User: The target is a DUF2808 domain-containing protein from Cyanobacteriota.

Target sequence: MRAYFAAAFAAASAATLCSTTLIAGLAPVQAQTCQFLAPVGGNGTTNIVLKTVGPGNPFGRPNWNTDFFVTQPYAIYKFFFTADSSVSATYPIQGYLKFTDGSNLQVINESFAPQMGTGRMWGPFPAIPGKTVSQLNFKIGASADQAATGFTYRISTMGCN

Starting minibinder: DEEEEEVKNLIDFFKQVYQLVKSGGIESWTKEDLELHRDFVSELIRDNRDKISDSDLDALRDMIRMLNDRLKELDQ

Modelled complex:
């Protein structure tokens, strides 16, 4: 048990080795090594994306989508969200696992009325064998309400093994 | 309310996996993949029973049964 999870990583860490050596017929398989996924278009300094919802753009793409690269297989995927402002409007929110074969799977579909400091987590979503994930996508916006622009949030994603 | 929405998204995800299971698309899954999905769905039900409709619960329980049946086949 311990050797399957901790030995690959935590056993090398002096501080964590002792905490994971107990065997006692333990926890089910839970991925313990997580990586923040790199955002598409990021500059390599952080994998947490801070954005402000902008208006629709009839001549281009609005800023409602954030994509994250998946460059290796993971056992599970998660999305993390923090509201950095409040607005009185409701936003549609969607999230997707995007697969290498060009298909995708919607994993988030809800409406959100943001309040400052609200944190959300979606997942864990286990990998589906035969459906290799190439990206995670998060979308917030638009609202037809003019007051719905200007909402600021942070979005990040993880793959875990 | 927010917790209920997060649970709903997980239920919807596993209902989509259930359609794959029903279609026989899991014959190539490893034992570890089967156990991971079964254990996540079981934990979801255990921890959120009051947020799951009866029809969704029936689907998720049938999914667990089918995953367990496949696991038994692999143990032979």
């Amino acid at each position: 048990m311990r050797a399957y999870f901790a030995a690959a990583f935590a056993a090398a860490s002096a501080a964590t080795l002792c905490s994971t050596t107990l065997i006692a017929g333990l926890a089910p398989v839970q991925a313990q090594t997580c990586q923040f996924l790199a955002p598409v278009g990021g500059n390599g300094t952080t994998n947490i994306v801070l954005k402000t919802v902008g208006p629709g753009n009839p001549f281009g793409r609005p800023n409602w989508n954030t994509d994250f690269f998946v460059t290796q297989p993971y056992a599970i995927y998660k999305f993390f969200f923090t509201a950095d402002s409040s607005v009185s409007a409701t936003y549609p929110i969607q999230g997707y696992l995007k697969f290498t074969d060009g298909s995708n799977l919607q994993v988030i579909n809800e409406s959100f009325a943001p309040q400052m400091g609200t944190g959300r987590m979606w997942g864990p979503f286990p990998a589906i064998p035969g459906k290799t994930v190439s990206q995670l996508n998060f979308k917030i916006g638009a609202s037809a309400d003019q007051a719905a622009t200007g909402f600021t949030y942070r979005i990040s994603t993880m793959g875990c093994n | 309310d927010e917790e209920e929405e997060e649970v709903k998204n997980l239920i919807d995800f596993f209902k989509q996996v259930y359609q794959l299971v029903k279609s026989g698309g899991i014959e190539s899954w490893t034992k570890e993949d089967l156990e991971l999905h079964r254990d996540f769905v079981s934990e979801l039900i255990r921890d959120n029973r009051d947020k799951i409709s009866d029809s969704d619960l029936d689907a998720l329980r049938d999914m667990i049964r089918m995953l367990n049946d496949r696991l038994k086949e692999l143990d032979q």

Advisor: All structures and binding effects here are predictions from modelled interfaces, not measurements.

User: Round one changes the binder's glutamate 5 to serine, glutamate 6 to phenylalanine and phenylalanine 13 to tyrosine. Glu5 lies against target Glu110, Glu6 pairs with target Arg120, and Phe13 nestles among target Leu105, Val107, Phe125, Pro126 and Ile128. Should this enhance or reduce affinity?

Advisor: It is expected to reduce it greatly. No reliable binding arrangement emerges. A hydroxyl may suit that hydrophobic patch poorly, though losing the salt bridge could also matter.

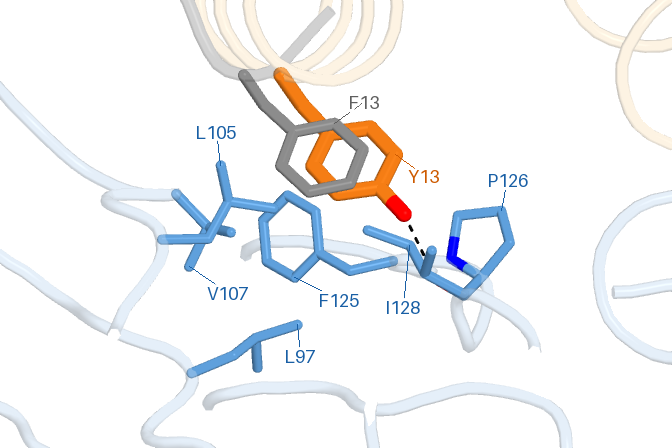
Phenylalanine 13 to tyrosine, with the old side chain gray, the new one orange, and target residues including Leu105, Val107 and Phe125 blue. Dashes in these pictures mark polar contacts in a single prediction; the discussion ignores those that don't recur across predictions.

User: Choose a label for asparagine 9 to glutamate with phenylalanine 13 to leucine: beneficial, detrimental or neutral. Binder Asn9 hydrogen-bonds to the target's Glu110 and Asn109 backbone, while Phe13 covers the hydrophobic patch.

Advisor: Strongly detrimental, by prediction. The binder's placement becomes uncertain. Glutamate probably repels target Glu110, and leucine may underfill the patch.

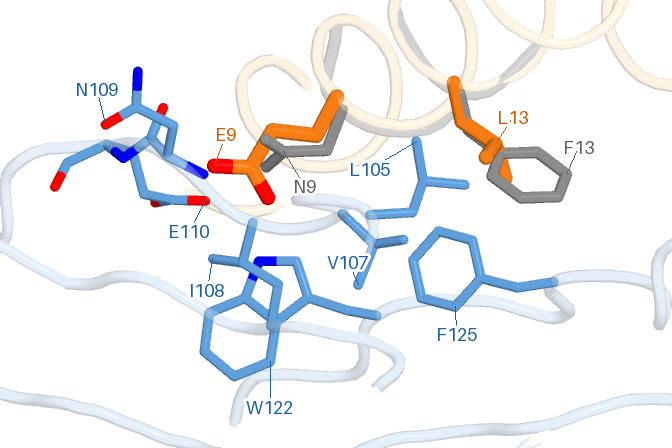
Phenylalanine 13 to leucine and asparagine 9 to glutamate, overlaid on the earlier pose near target Val107, Glu110 and Phe125.

User: How does asparagine 9 to glutamate with valine 17 to methionine stack up against the incumbent? Binder Asn9 makes those same hydrogen bonds, and Val17 touches target Ile128.

Advisor: Far behind it in predicted binding, with no dependable pose. Glutamate 9 is again a suspect, although it is not tested alone.

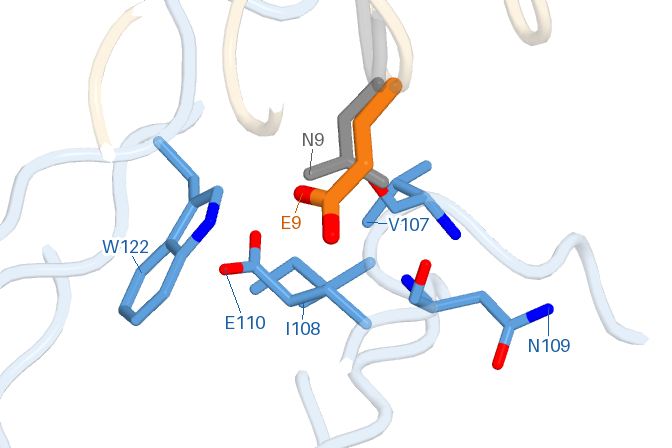
Asparagine 9 to glutamate, overlaid on the earlier pose beside target Asn109 and Glu110.

User: Next come glutamate 5 to glutamine, glutamate 6 to glutamine and leucine 36 to phenylalanine. The glutamates meet target Glu110 and Arg120, and the leucine grazes target Ala75 and Pro126. Does this sacrifice binding strength?

Advisor: No, predicted strength improves, making this the incumbent. The binder shifts. Its Gln5 still touches target Glu110, Gln6 meets target Phe5 and Trp122 and hydrogen-bonds to the Met121 backbone, and Phe36 rests on target Pro126. Reduced repulsion and fuller packing may outweigh the backbone bond that binder Asn9 loses.

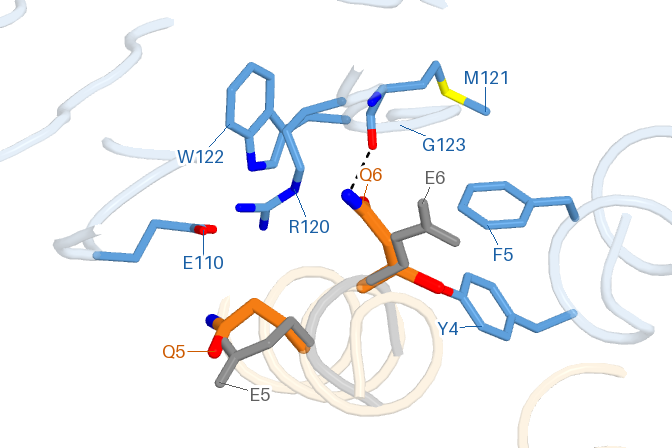
Glutamates 5 and 6 to glutamine near target Glu110, Met121 and Trp122, with the old binder overlaid on the new pose.

User: Does glutamate 4 to aspartate with phenylalanine 14 to histidine give better affinity than the incumbent has? Binder Glu4 has no lasting target contact, while Phe14 leans on target Pro126.

Advisor: No, much poorer predicted affinity, without a settled pose. Histidine may be too polar to replace a phenyl ring against proline.

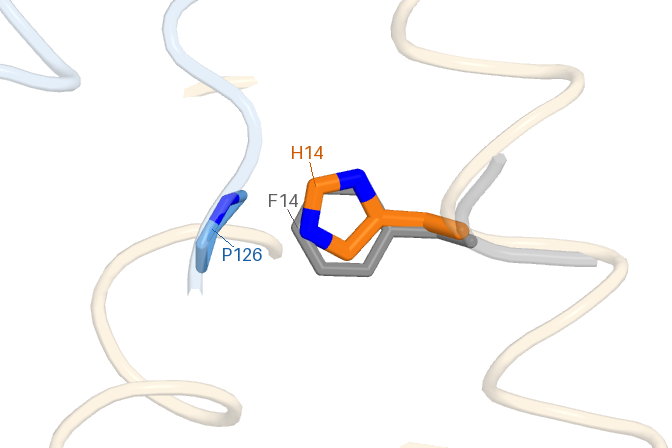
Phenylalanine 14 to histidine, overlaid on the earlier pose beside target Pro126.

User: If we introduce phenylalanine 13 to tryptophan, serine 28 to methionine and arginine 46 to threonine, should we expect improvement? Only Phe13 steadily touches the target, at the hydrophobic patch.

Advisor: No, expect a steep decline. No convincing complex forms, perhaps because tryptophan is too bulky for a site that fits phenylalanine.

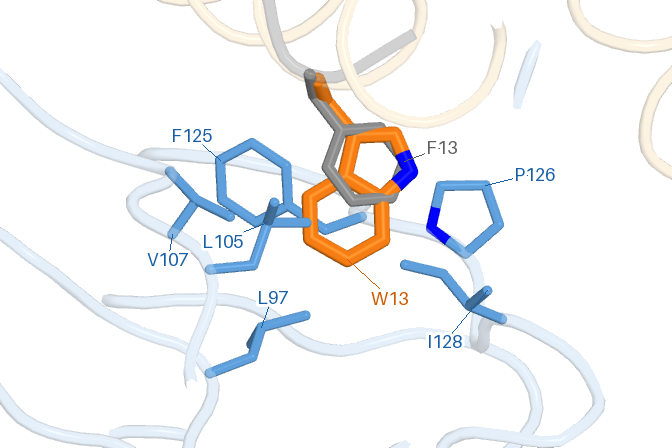
Phenylalanine 13 to tryptophan, overlaid on the earlier pose among target Leu105, Phe125 and Ile128.

User: Take serine 23 to glycine and glutamate 27 to lysine, neither in steady contact with the target. Is the pair expected to be affinity-enhancing or affinity-reducing?

Advisor: Expected to be enhancing, and both carry forward. Neither new residue engages the target, and binder Leu20 loses its contact with target Ile128, so the contacts do not explain the gain.

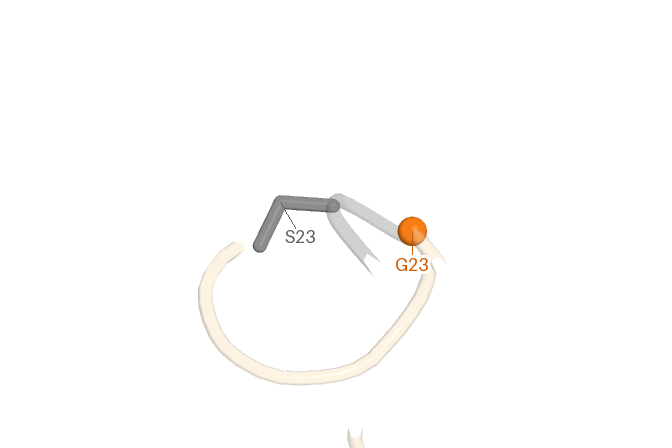
Serine 23 to glycine, with no target residue near enough to show.

User: Which label fits glutamine 6 to histidine, glutamine 16 to arginine and histidine 37 to phenylalanine? The originals hydrogen-bond to the target backbone at Met121, Gln106 and Ala127 respectively, and also pack against nearby side chains.

Advisor: Detrimental, by a large predicted margin. The binder moves, putting His6 against target Gln106, Arg16 against target Ile128, and Phe37 against target Pro124 and Pro126. The lost backbone bonds probably help hold the incumbent in register.

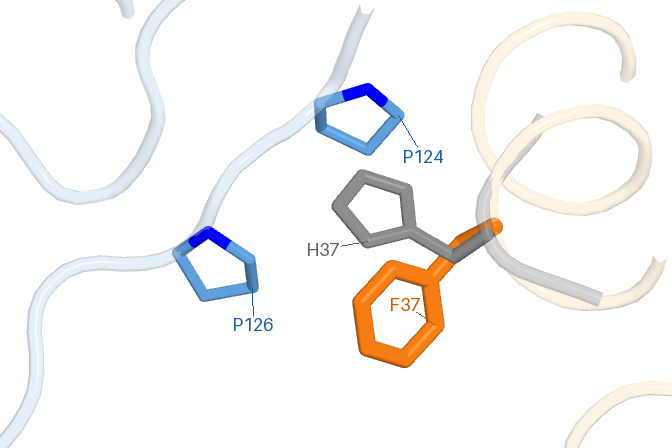
Histidine 37 to phenylalanine near target Pro124 and Pro126, with the old binder overlaid on the new pose.

User: How does glutamine 5 to tyrosine with glutamine 16 to tyrosine compare with the incumbent? Gln5 touches target Glu110, while Gln16 touches target Leu105 and bonds to the Gln106 backbone.

Advisor: It is predicted to fall far behind. In a shifted pose, Tyr5 stays on target Glu110 and Tyr16 meets target Leu105 and Ile128. The backbone bond disappears and binder Phe13 leaves target Val107, suggesting that the rings displace useful interactions.

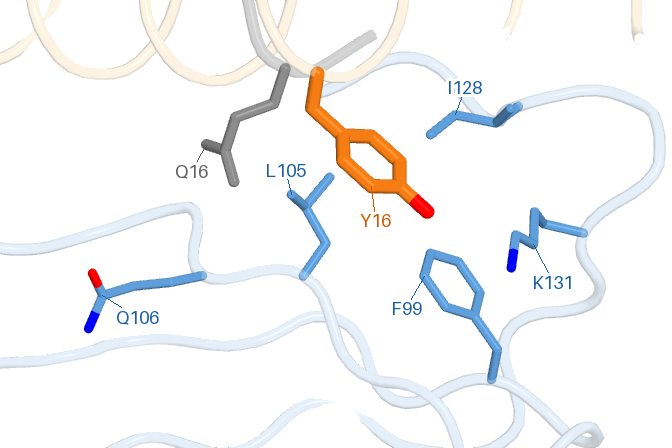
Glutamine 16 to tyrosine near target Leu105, Gln106 and Ile128.

User: Does tryptophan 29 to histidine with phenylalanine 36 to methionine sacrifice strength? Trp29 lies against target Pro129 and bonds to its backbone, and Phe36 contacts target Ile76 and Pro126.

Advisor: Yes, much of the predicted strength goes, along with any clear pose. Broad aromatic faces probably cover these prolines better than the replacements do.

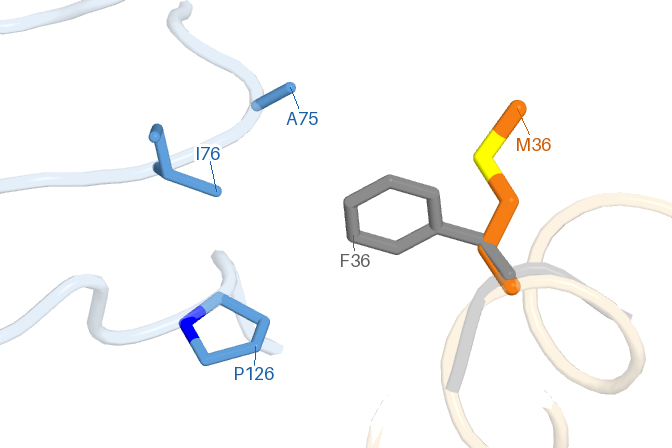
Phenylalanine 36 to methionine, overlaid on the earlier pose near target Ala75, Ile76 and Pro126.

User: Does phenylalanine 13 to alanine with histidine 37 to alanine give better affinity? Binder Phe13 fills the hydrophobic patch, while His37 touches target Pro126 and Pro129 and bonds to the Ala127 backbone.

Advisor: No, far poorer affinity is predicted, and the binder cannot be placed reliably. Methyl groups presumably replace neither the packing nor the hydrogen bond.

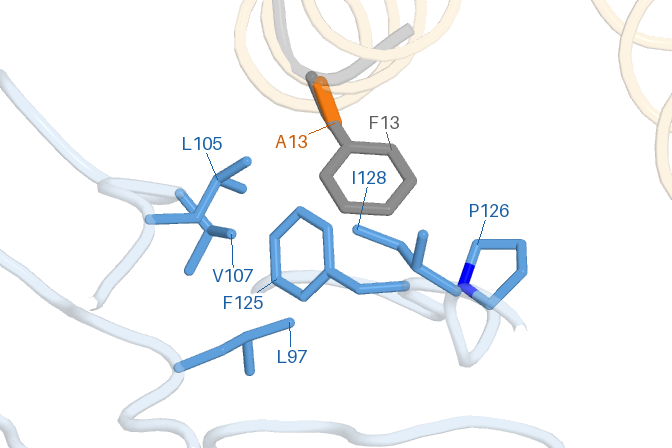
Phenylalanine 13 to alanine, overlaid on the earlier pose among target Leu105, Val107 and Phe125.

User: Consider glutamate 2 to leucine, glutamine 16 to leucine and phenylalanine 40 to methionine. Glu2 forms a salt bridge with target Arg120, Gln16 bonds to target Gln106, and Phe40 covers target Pro124 and Pro126. Should the binder improve?

Advisor: No, expect a large decline, with no trustworthy pose. Leucine cannot make either polar interaction, which may compound the loss of the ring.

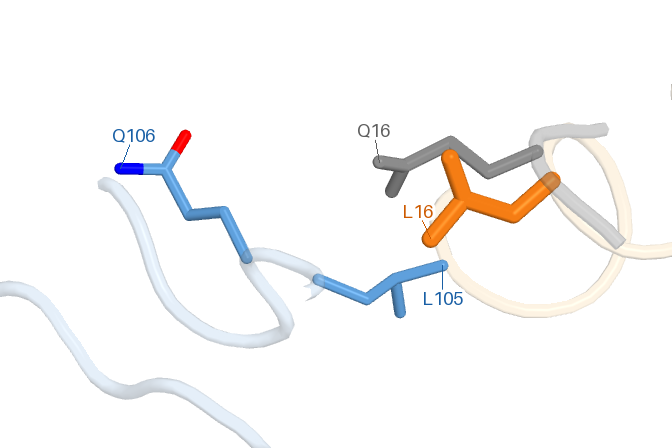
Glutamine 16 to leucine, overlaid on the earlier pose beside target Leu105 and Gln106.

User: Should alanine 59 to isoleucine with leucine 67 to tyrosine enhance or reduce affinity? Both sit in the binder's third helix, without steady target contact.

Advisor: They are expected to enhance it, and they join the incumbent. Both stay off the interface. Binder Leu20 regains target Ile128, while Trp29 loses its hydrogen bond to target Pro129 and His37 stops touching that proline. The benefit may be indirect, through helix packing.

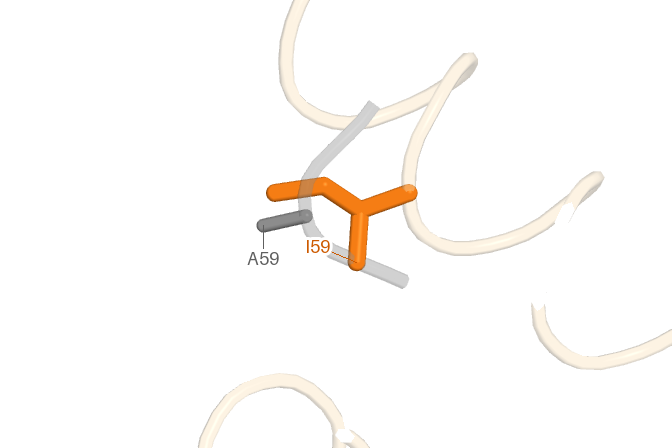
Alanine 59 to isoleucine, with no target residue close enough to draw.

User: Label glutamine 5 to histidine, phenylalanine 14 to valine and histidine 37 to leucine. Gln5 touches target Glu110, the other two share target Pro126, and His37 bonds to target Ala127.

Advisor: Severely detrimental in the predictions, leaving the pose unresolved. Thinner coverage of the proline and a missing backbone bond are plausible causes.

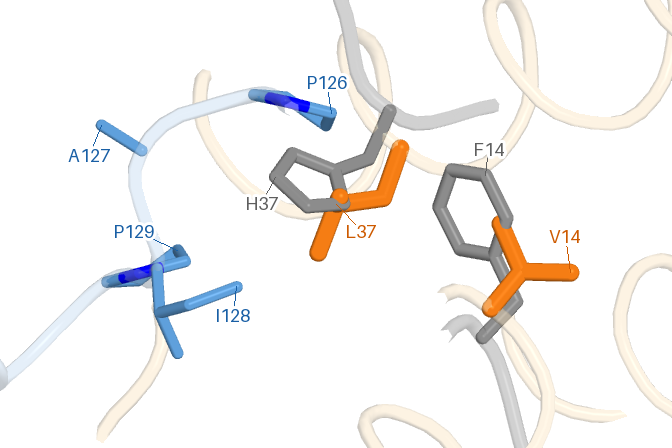
Histidine 37 to leucine and phenylalanine 14 to valine near target Pro126 and Ala127.

User: How does leucine 10 to phenylalanine with aspartate 12 to asparagine stack up? Leu10 touches target Phe125, and Asp12 has no regular target partner.

Advisor: Ahead in predicted binding, so both are kept. Phe10 spans target Gly123, Pro124 and Phe125, while Asn12 stays uninvolved. Binder Asn9 recovers its bond to the target Asn109 backbone, and Leu20 reaches target Lys131. The broader ring probably helps, though removing a negative charge might too.

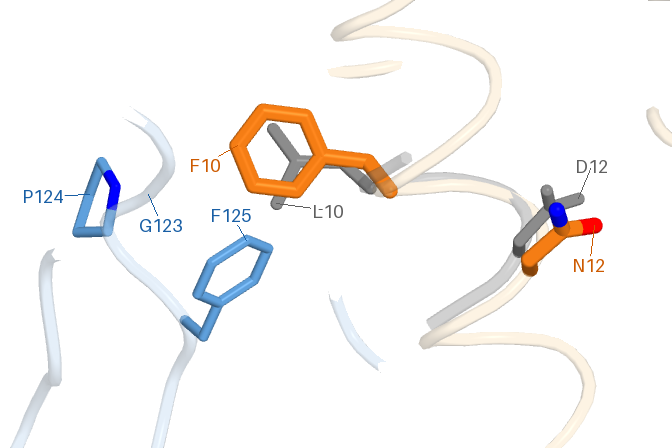
Leucine 10 to phenylalanine and aspartate 12 to asparagine, with target Gly123, Pro124 and Phe125.

User: Does glutamate 2 to aspartate with asparagine 9 to isoleucine sacrifice strength? Glu2 pairs with target Arg120, and Asn9 bonds to target Asn109.

Advisor: Yes, predicted strength drops. The shorter Asp2 only brushes target Arg120, and Ile9 trades the hydrogen bond for contact with target Phe125. Binder Gln6, Phe10 and Phe36 lose target Trp122, Phe125 and Ile76 respectively. Both reach and hydrogen bonding seem to matter here.

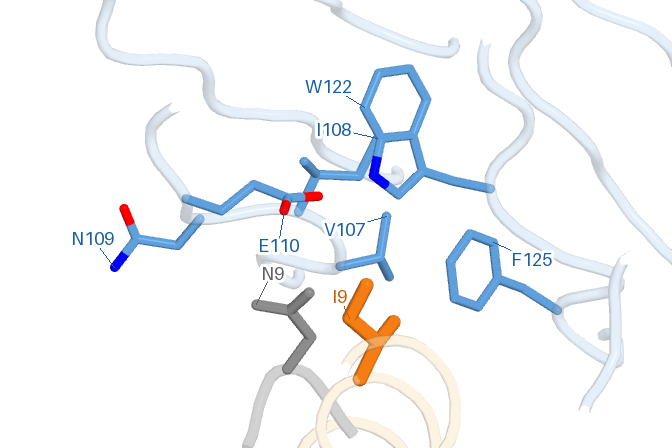
Asparagine 9 to isoleucine near target Asn109, Glu110 and Phe125.

User: Which design is best overall?

Advisor: The incumbent from round fifteen, which has a confidently modelled interface and is predicted to bind far better than the start. It carries Gln5, Gln6, Phe10, Asn12, Gly23, Lys27, Phe36, Ile59 and Tyr67.

Its sequence: DEEEQQVKNFINFFKQVYQLVKGGGIKSWTKEDLEFHRDFVSELIRDNRDKISDSDLDILRDMIRMYNDRLKELDQ

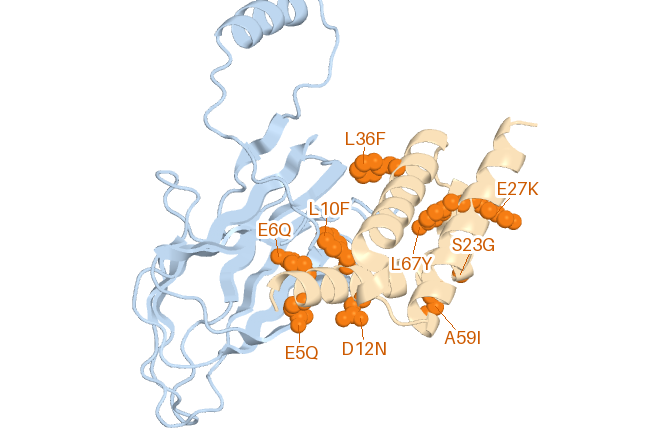
The final complex, with the target pale blue, the binder pale orange and the mutated side chains as orange spheres.

User: What does this target want from a binder?

Advisor: The predictions favor an aromatic core: binder Phe13 on the patch around target Leu105, Val107 and Phe125, with binder Phe10, Phe14, Trp29, Phe36 and Phe40 along the target's proline-rich loop. Binder Val17 and Leu20 add hydrophobic cover for target Ile128.

Around that core, they favor polar side chains that bond to the target backbone, namely binder Gln5, Gln6, Asn9, Gln16 and His37, plus a glutamate at position 2 to reach target Arg120.

They disfavor negative charge beside target Glu110, replacing binder Phe13, shrinking the rings over the prolines, and trading backbone hydrogen bonds for bulk. Because the mutations come in groups, each individual preference remains an inference.